# Questions at the HigA Surface: Redesigning a Nanobody One Step at a Time

What is the target? It is an addiction module antidote protein of the HigA family, the antitoxin half of a bacterial toxin–antitoxin pair. The chain used here may be a single domain of it.

Target sequence: MLVPPGEVLLEEFLRPMAISQYRLAQAIDVPESRINAIVKGQRAITADTDLRLCRFFGLSEGFWLRMQTSHDLKLTKQALASVLPAIKPLQQI

What does the binder meet there? The site combines helix residues, among them E12, F13, P16, M17, F63 and M67, with loop residues such as V3 and L59. It is largely greasy, with an acidic spot at E12.

The binder is a nanobody, a single antibody domain that reaches its target mainly through three loops, CDR1 to CDR3. Both chains are numbered sequentially as shown, not by an antibody scheme.

Starting nanobody: EVQLVESGGGLVQAGGSLRLSCVASGIDIDNGPFAWYRQPPGNERDWVATILPKMTFYADSVKGRFTVSRDNAKNTLYLQMNSLEPEDTATYYCWDILNQIWGQGTLVTVSS

Modelled complex:
């Protein structure tokens, strides 16, 4: 099951830790609207936001970006299911 | 490839204890956050605990009775469950938050 990173932030971090989006936004010095948009899946996580979140939660840098990339790749692979087989891999010489 | 394998489940009387294990392969457990979930029979999966590199968090229903830990040398997460109650009966899963990989689960049955 593919869960977008904003949903992971909300359901696996904020809710269990009883941290509001407002408190998070203040703690990492970003507008609350950015956090809300990320949680709703309306805004991608940038490197700027990843580093702030990782510092706050004590995670390795790139945690949120790696999760976002994995999610986007899985969705796009599903969308390209008929396209990718038509691309022939480079043949070994 | 990341794989998580839970073990240690079984039948236990109320008031008893069990220690569940989640052995990881394909990833070091000390690099990321993991969680324990449980699925009671006929119900949805419920969050039990989260382990971050330096912090742990527990659902109110298990706080004080359950403890999570990791053993980096064995690449294994543990869930120590004490003072078990019949309501703790469930299949327990470990969850790799970054890679979004579930284990197969281990069944815990607590009899009254």

How far can the results be trusted? Every structure and every change in binding described here is a model's prediction; nothing was measured. Each variant is compared with the incumbent, the best design so far, which at first is the starting nanobody.

## L52Q

What happens when L52, in the binder's CDR2, becomes glutamine, similar in length but polar?

Predicted affinity decreases sharply, and the incumbent stays. L52 packs against target F13 and M17, while Q52 keeps only F13. New contacts from binder P53, F57 and W95 do not make up for it in the model. A likely reason is that a polar side chain suits this greasy patch poorly.

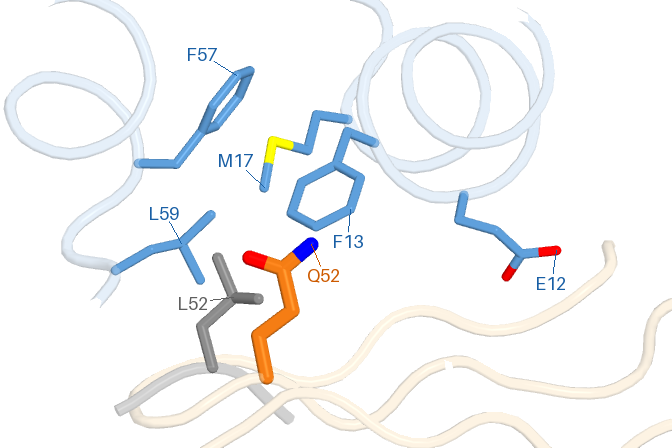
L52Q in close-up, with the old side chain gray, the new one orange and target residues E12, F13, M17, F57 and L59 blue. Here and below, any dashes link polar atoms that lie close in one sampled model; a bond that most other predictions lack is treated as absent in the text.

## F57Y

Further along CDR2, does adding a hydroxyl to the binder's F57, making it tyrosine, change anything?

By the model, binding is about as likely as before, so the incumbent is kept. Phenylalanine and tyrosine both pack on target M17. The aromatic ring is common to both, and the hydroxyl finds no partner here, which fits the level result.

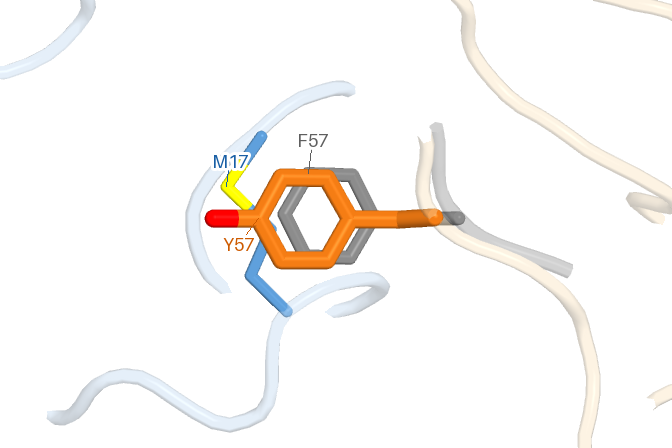
F57Y in close-up, with target residue M17.

## I97F

Can CDR3 take a larger, aromatic side chain where the binder has I97?

The variant is much less likely to bind, by the model, and is not carried forward. I97 only grazes V8, E12, F13, F63 and M67 on the target, whereas F97 packs firmly on E12, F13 and F63. More contact comes with a much poorer prediction, and the contacts do not explain why; the extra bulk may strain the fit.

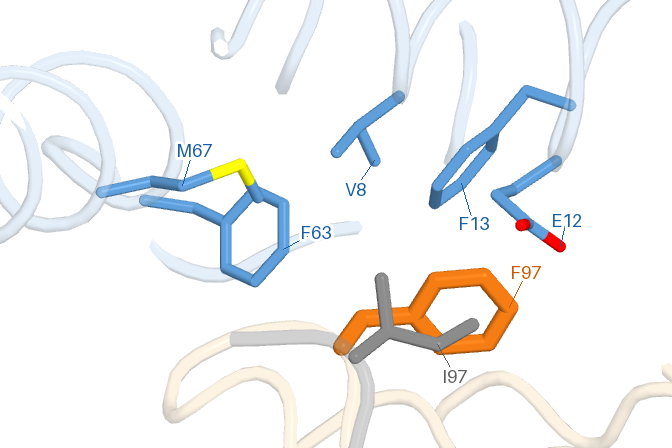
I97F in close-up, with target residues V8, E12, F13, F63 and M67.

## N99Q

What if N99, also in CDR3, grows by one carbon to become glutamine?

Predicted affinity stays level, and the incumbent remains. N99 has no steady contact with the target, and Q99 manages only a faint touch on L2. A polar side chain replaces another at the edge of the interface, so little would be expected to change.

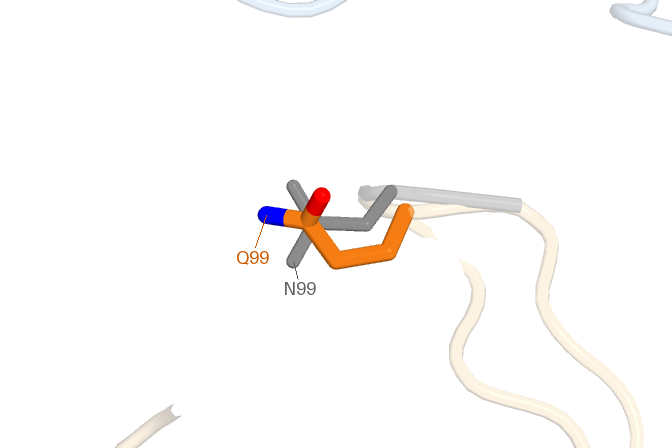
N99Q in close-up, with no target residue near enough to be drawn.

## F57M

Does the binder's F57 need its ring, or will methionine, flexible and greasy, serve as well?

Predicted affinity decreases, and the mutation is dropped. M57 still packs on target M17 and adds P16, while the binder's own M55 also reaches M17. Since contact is gained rather than lost, the missing aromatic ring is a plausible reason for the drop.

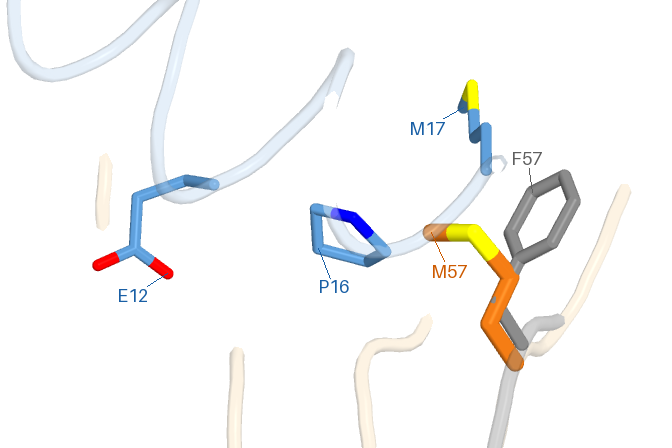
F57M in close-up, with target residues E12, P16 and M17.

## P53L

How does CDR2 respond when P53, the residue after L52, becomes leucine?

The model makes this variant far less likely to bind, and the incumbent holds. P53 lightly touches target G58 and L59; L53 does much the same and adds a light touch on F57. The differences lie nearby: binder P33 loses L59 and L52 loses M17, although T50 gains a hydrogen bond to E12. The larger, more flexible side chain may disturb its neighbors.

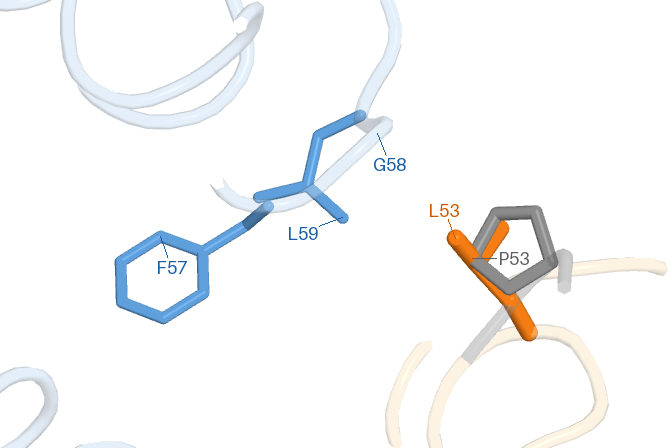
P53L in close-up, with target residues F57, G58 and L59.

## L52Y/P53K

Could two larger side chains with polar groups, Y52 and K53, work side by side in CDR2?

Predicted affinity falls steeply, and neither mutation is kept. Both new side chains form hydrogen bonds to the target's backbone, Y52 at G58 and L59 and K53 at G58. However, L52's packing on F13 and M17 is gone, and binder P33 no longer packs on L59. The new polar bonds may not repay that lost greasy contact, though the pair cannot be separated here.

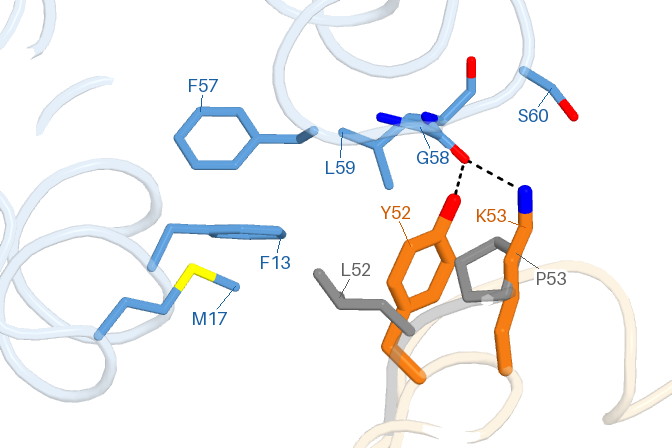
L52Y/P53K in close-up, with target residues F13, M17, F57, G58, L59 and S60.

## G32A/L98F

What do a small addition in CDR1, G32 to alanine, and a larger one in CDR3, L98 to phenylalanine, do together?

Predicted affinity increases, and this variant becomes the new incumbent. L98 packs on target F63 and M67; F98 keeps both and adds R66. A32, like G32, has no steady contact with the target, while binder M55 now packs on F57. The broader aromatic surface of F98 could help, but the mutations arrive together, so neither can claim the gain.

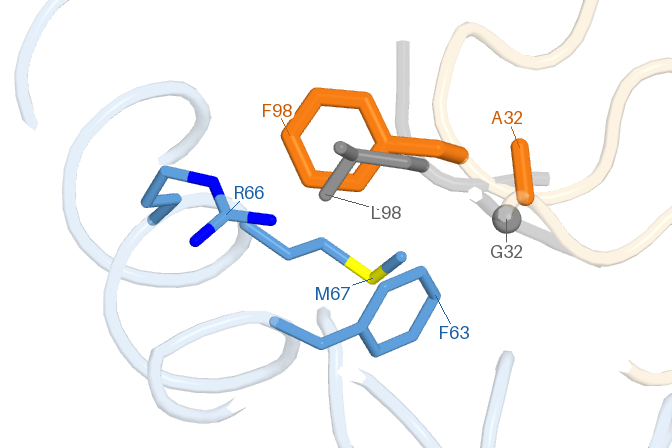
L98F and G32A in close-up, with target residues F63, R66 and M67.

## W95N

What follows when the bulky W95 in CDR3 is cut down to asparagine?

The variant is more likely to bind, by the model, and becomes the incumbent. W95 packs on and hydrogen-bonds to target E12, while N95 hardly reaches it. In exchange, binder Q100 takes up a hydrogen bond to E12 and packs on V8, and T50 packs on M17. The smaller side chain may leave room for these neighbors.

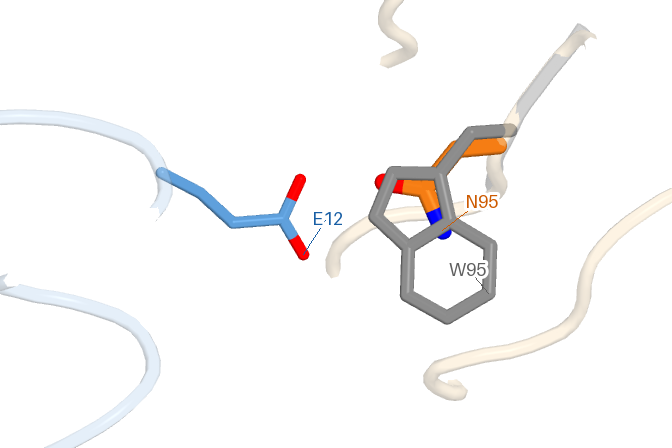
W95N in close-up, with target residue E12.

## L52F/P53S

Does CDR2 accept an aromatic ring at 52 if P53 shrinks to serine at the same time?

Predicted affinity drops heavily, so the incumbent stays. L52 now packs on target F13 and F57, but F52 packs on L59 and F63 instead. S53 has no steady contact, T50 loses M17, and the whole binder shifts in the model. The bulkier ring may not fit L52's place, but the two mutations cannot be told apart.

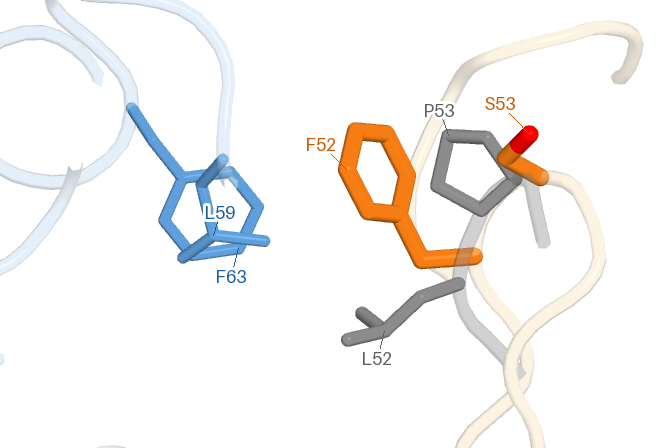
L52F/P53S in close-up, the old binder laid onto the new pose, with target residues L59 and F63.

## F57Y/N95D

What if the binder's F57 becomes tyrosine while N95 in CDR3 takes on a negative charge as aspartate?

The prediction barely moves, and the incumbent is retained. Y57 packs on target M17 and F57 and hydrogen-bonds to the backbone of F57. D95, meanwhile, sits close to E12, which is also negative. Repulsion there may offset what Y57 gains.

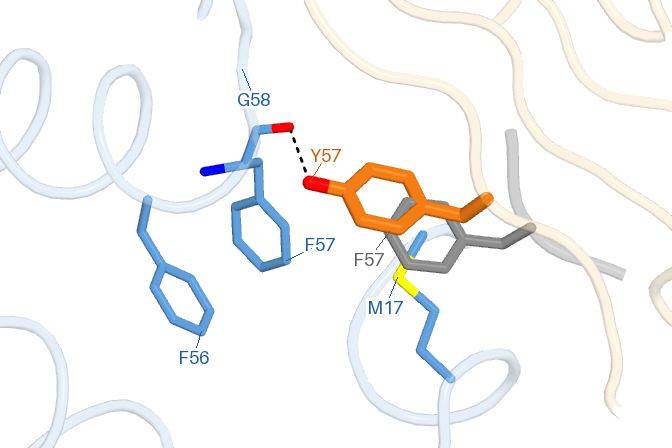
F57Y in close-up, with target residues M17, F56, F57 and G58.

## N95F

And if N95 becomes phenylalanine, large and greasy?

The model rates this variant much less likely to bind, and the mutation goes no further. N95 barely meets target E12, whereas F95 packs on V3 and the binder shifts. Binder P33 loses L59, T50 loses M17 and I97 loses E12, despite a new hydrogen bond from T50 to E12. A bulky ring seems to push the binder out of place.

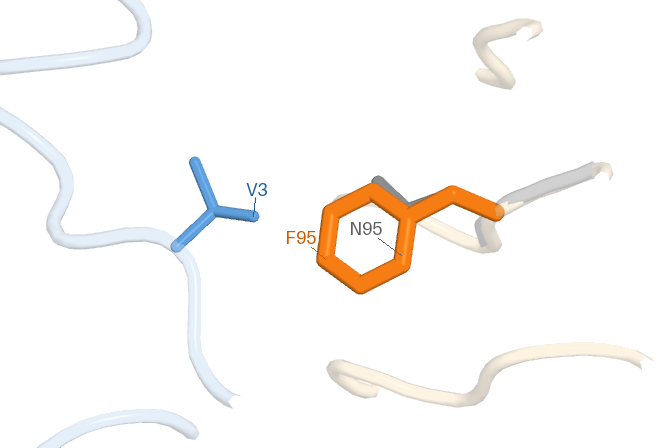
N95F in close-up, the old binder laid onto the new pose, with target residue V3.

## T50M/M55T

Can two CDR2 positions trade character, with T50 becoming methionine and M55 becoming threonine?

Predicted affinity decreases greatly, and the incumbent is unchanged. T50 packs on target M17 and M55 on F57; afterwards M50 only brushes E12, T55 has no steady contact, and the binder shifts. Larger at one position and less greasy at the other, the pair may upset the local fit, with no way to say which matters more.

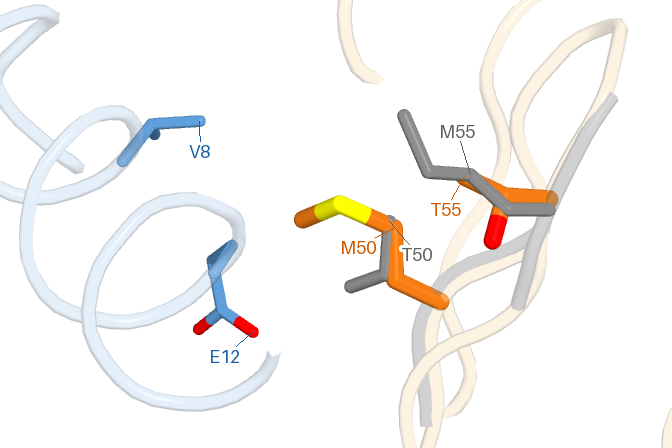
T50M/M55T in close-up, the old binder laid onto the new pose, with target residues V8 and E12.

## F57G/F98L

What remains if the binder's F57 loses its side chain to glycine and F98 returns to leucine?

Predicted affinity goes down, and the incumbent stands. G57 has no steady contact, so the packing on target M17 disappears. L98 still packs on F63, R66 and M67, just as F98 does. The loss at 57 is the more visible one, but the result belongs to both mutations.

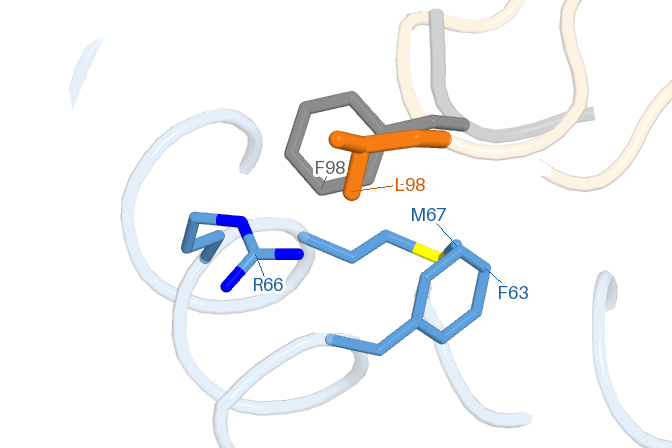
F98L in close-up, with target residues F63, R66 and M67.

## F57Y on the current incumbent

With A32, N95 and F98 now in place, what does tyrosine at binder position 57 do by itself?

Predicted affinity increases, and Y57 joins the incumbent. F57 packs only on target M17; Y57 adds packing on F57 and a hydrogen bond to that residue's backbone. Binder W47 also gains M17, and L52 gains G58 and L59. In this setting the hydroxyl has a partner, which probably helps.

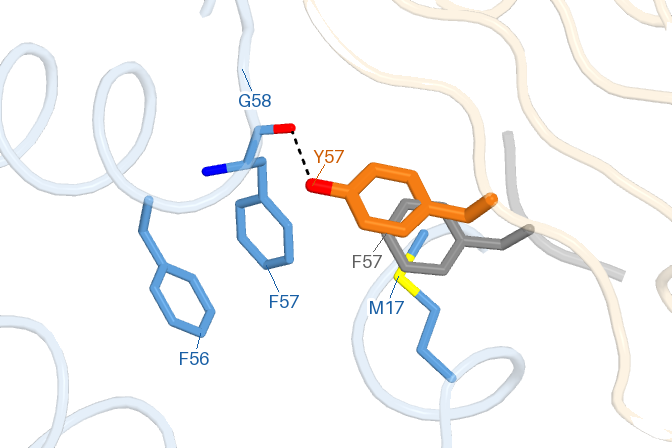
F57Y in close-up, with target residues M17, F56, F57 and G58.

## Y57L

Would leucine, greasy but without ring or hydroxyl, do at position 57?

The variant is far less likely to bind, by the model, and Y57 stays. L57 packs on target F13 and M17 but gives up F57 and the hydrogen bond to its backbone. The binder shifts, and P33 loses L59. Losing both the ring and the polar group is a likely cause.

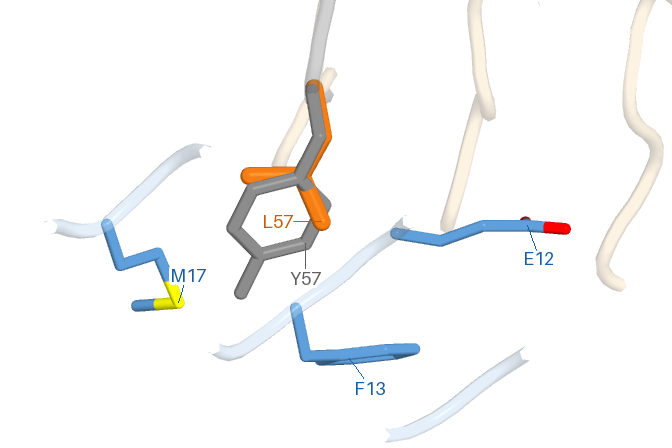
Y57L in close-up, the old binder laid onto the new pose, with target residues E12, F13 and M17.

## P33I

In CDR1, how does P33 compare with isoleucine, greasy and branched?

Predicted affinity decreases, and proline is kept. Both side chains pack on target L59 and F63. The losses fall on neighbors: L52 no longer packs on F13 or F57, nor P53 on L59. Isoleucine's bulk may crowd CDR2.

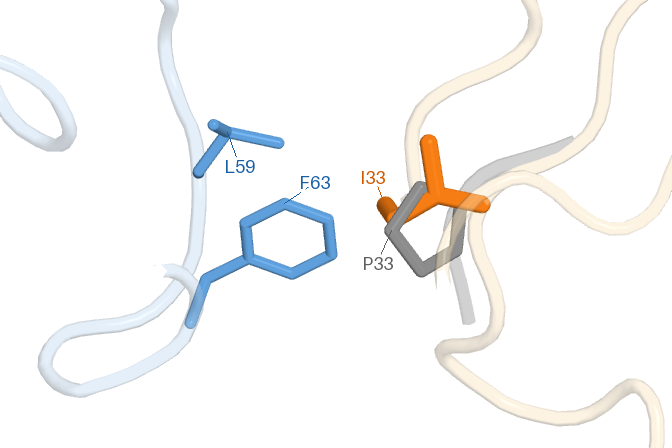
P33I in close-up, with target residues L59 and F63.

## P33S

What about serine at P33, small and polar?

The model sees no real difference, so the incumbent is kept. S33 only skims target L59 and F63, where P33 packs on them. Apparently this spot can give up some contact as long as the side chain stays small.

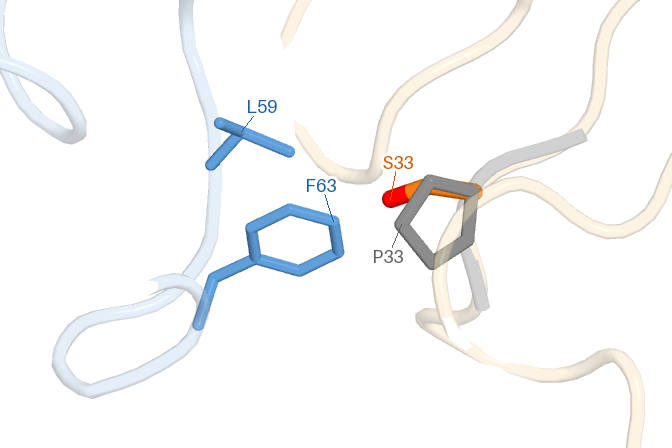
P33S in close-up, with target residues L59 and F63.

## P53V/F98I

Can branched side chains replace both P53 in CDR2 and F98 in CDR3?

Predicted affinity collapses, and the incumbent remains. P53 packs on target L59, and F98 on F63, R66 and M67. For the variant, the model finds no placement it trusts, so there are no contacts to explain the fall or divide it between the mutations.

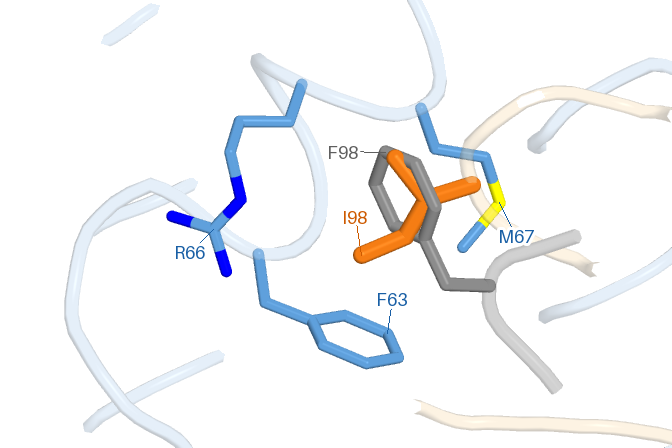
F98I in close-up, with target residues F63, R66 and M67.

## The best design

Which design comes out ahead? It is the incumbent carrying G32A/L98F, W95N and F57Y, with far higher predicted affinity than the starting nanobody.

Final nanobody: EVQLVESGGGLVQAGGSLRLSCVASGIDIDNAPFAWYRQPPGNERDWVATILPKMTYYADSVKGRFTVSRDNAKNTLYLQMNSLEPEDTATYYCNDIFNQIWGQGTLVTVSS

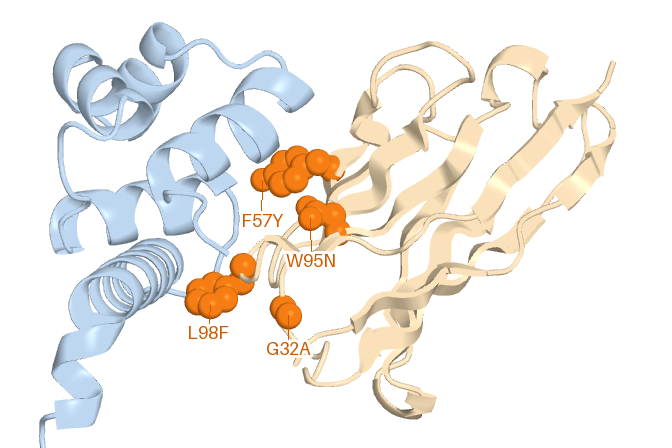
The whole final complex, target pale blue and binder pale orange, with the side chains that differ from the start as orange spheres.

## What this target wants from a binder

Which positions carry the modelled interface? In CDR2, the predictions favor leucine at 52, packed among target F13, F57, G58 and L59. Glutamine fares much worse, as do tyrosine and phenylalanine, though those two were tried only alongside changes at P53. Proline suits 53: leucine alone is costly, and every paired replacement also fails.

Position 57 favors an aromatic side chain. Tyrosine is best once it can reach the backbone of target F57, while methionine and leucine do worse. T50 and M55 are best left alone, though they were changed only together.

In CDR3, the predictions favor a small, neutral, polar residue at 95, beside E12. Avoid bulky rings there, and be wary of negative charge. Q100 can then bond to E12, as framework Y37 does. Keep I97 rather than phenylalanine. Phenylalanine at 98 looks favorable against F63, R66 and M67, but was never tested alone.

In CDR1, position 33 should stay small: proline and serine score alike, and isoleucine is worse. Overall, the predictions favor a closely fitted greasy surface with a few well-placed polar groups, and more contact does not always mean a better prediction.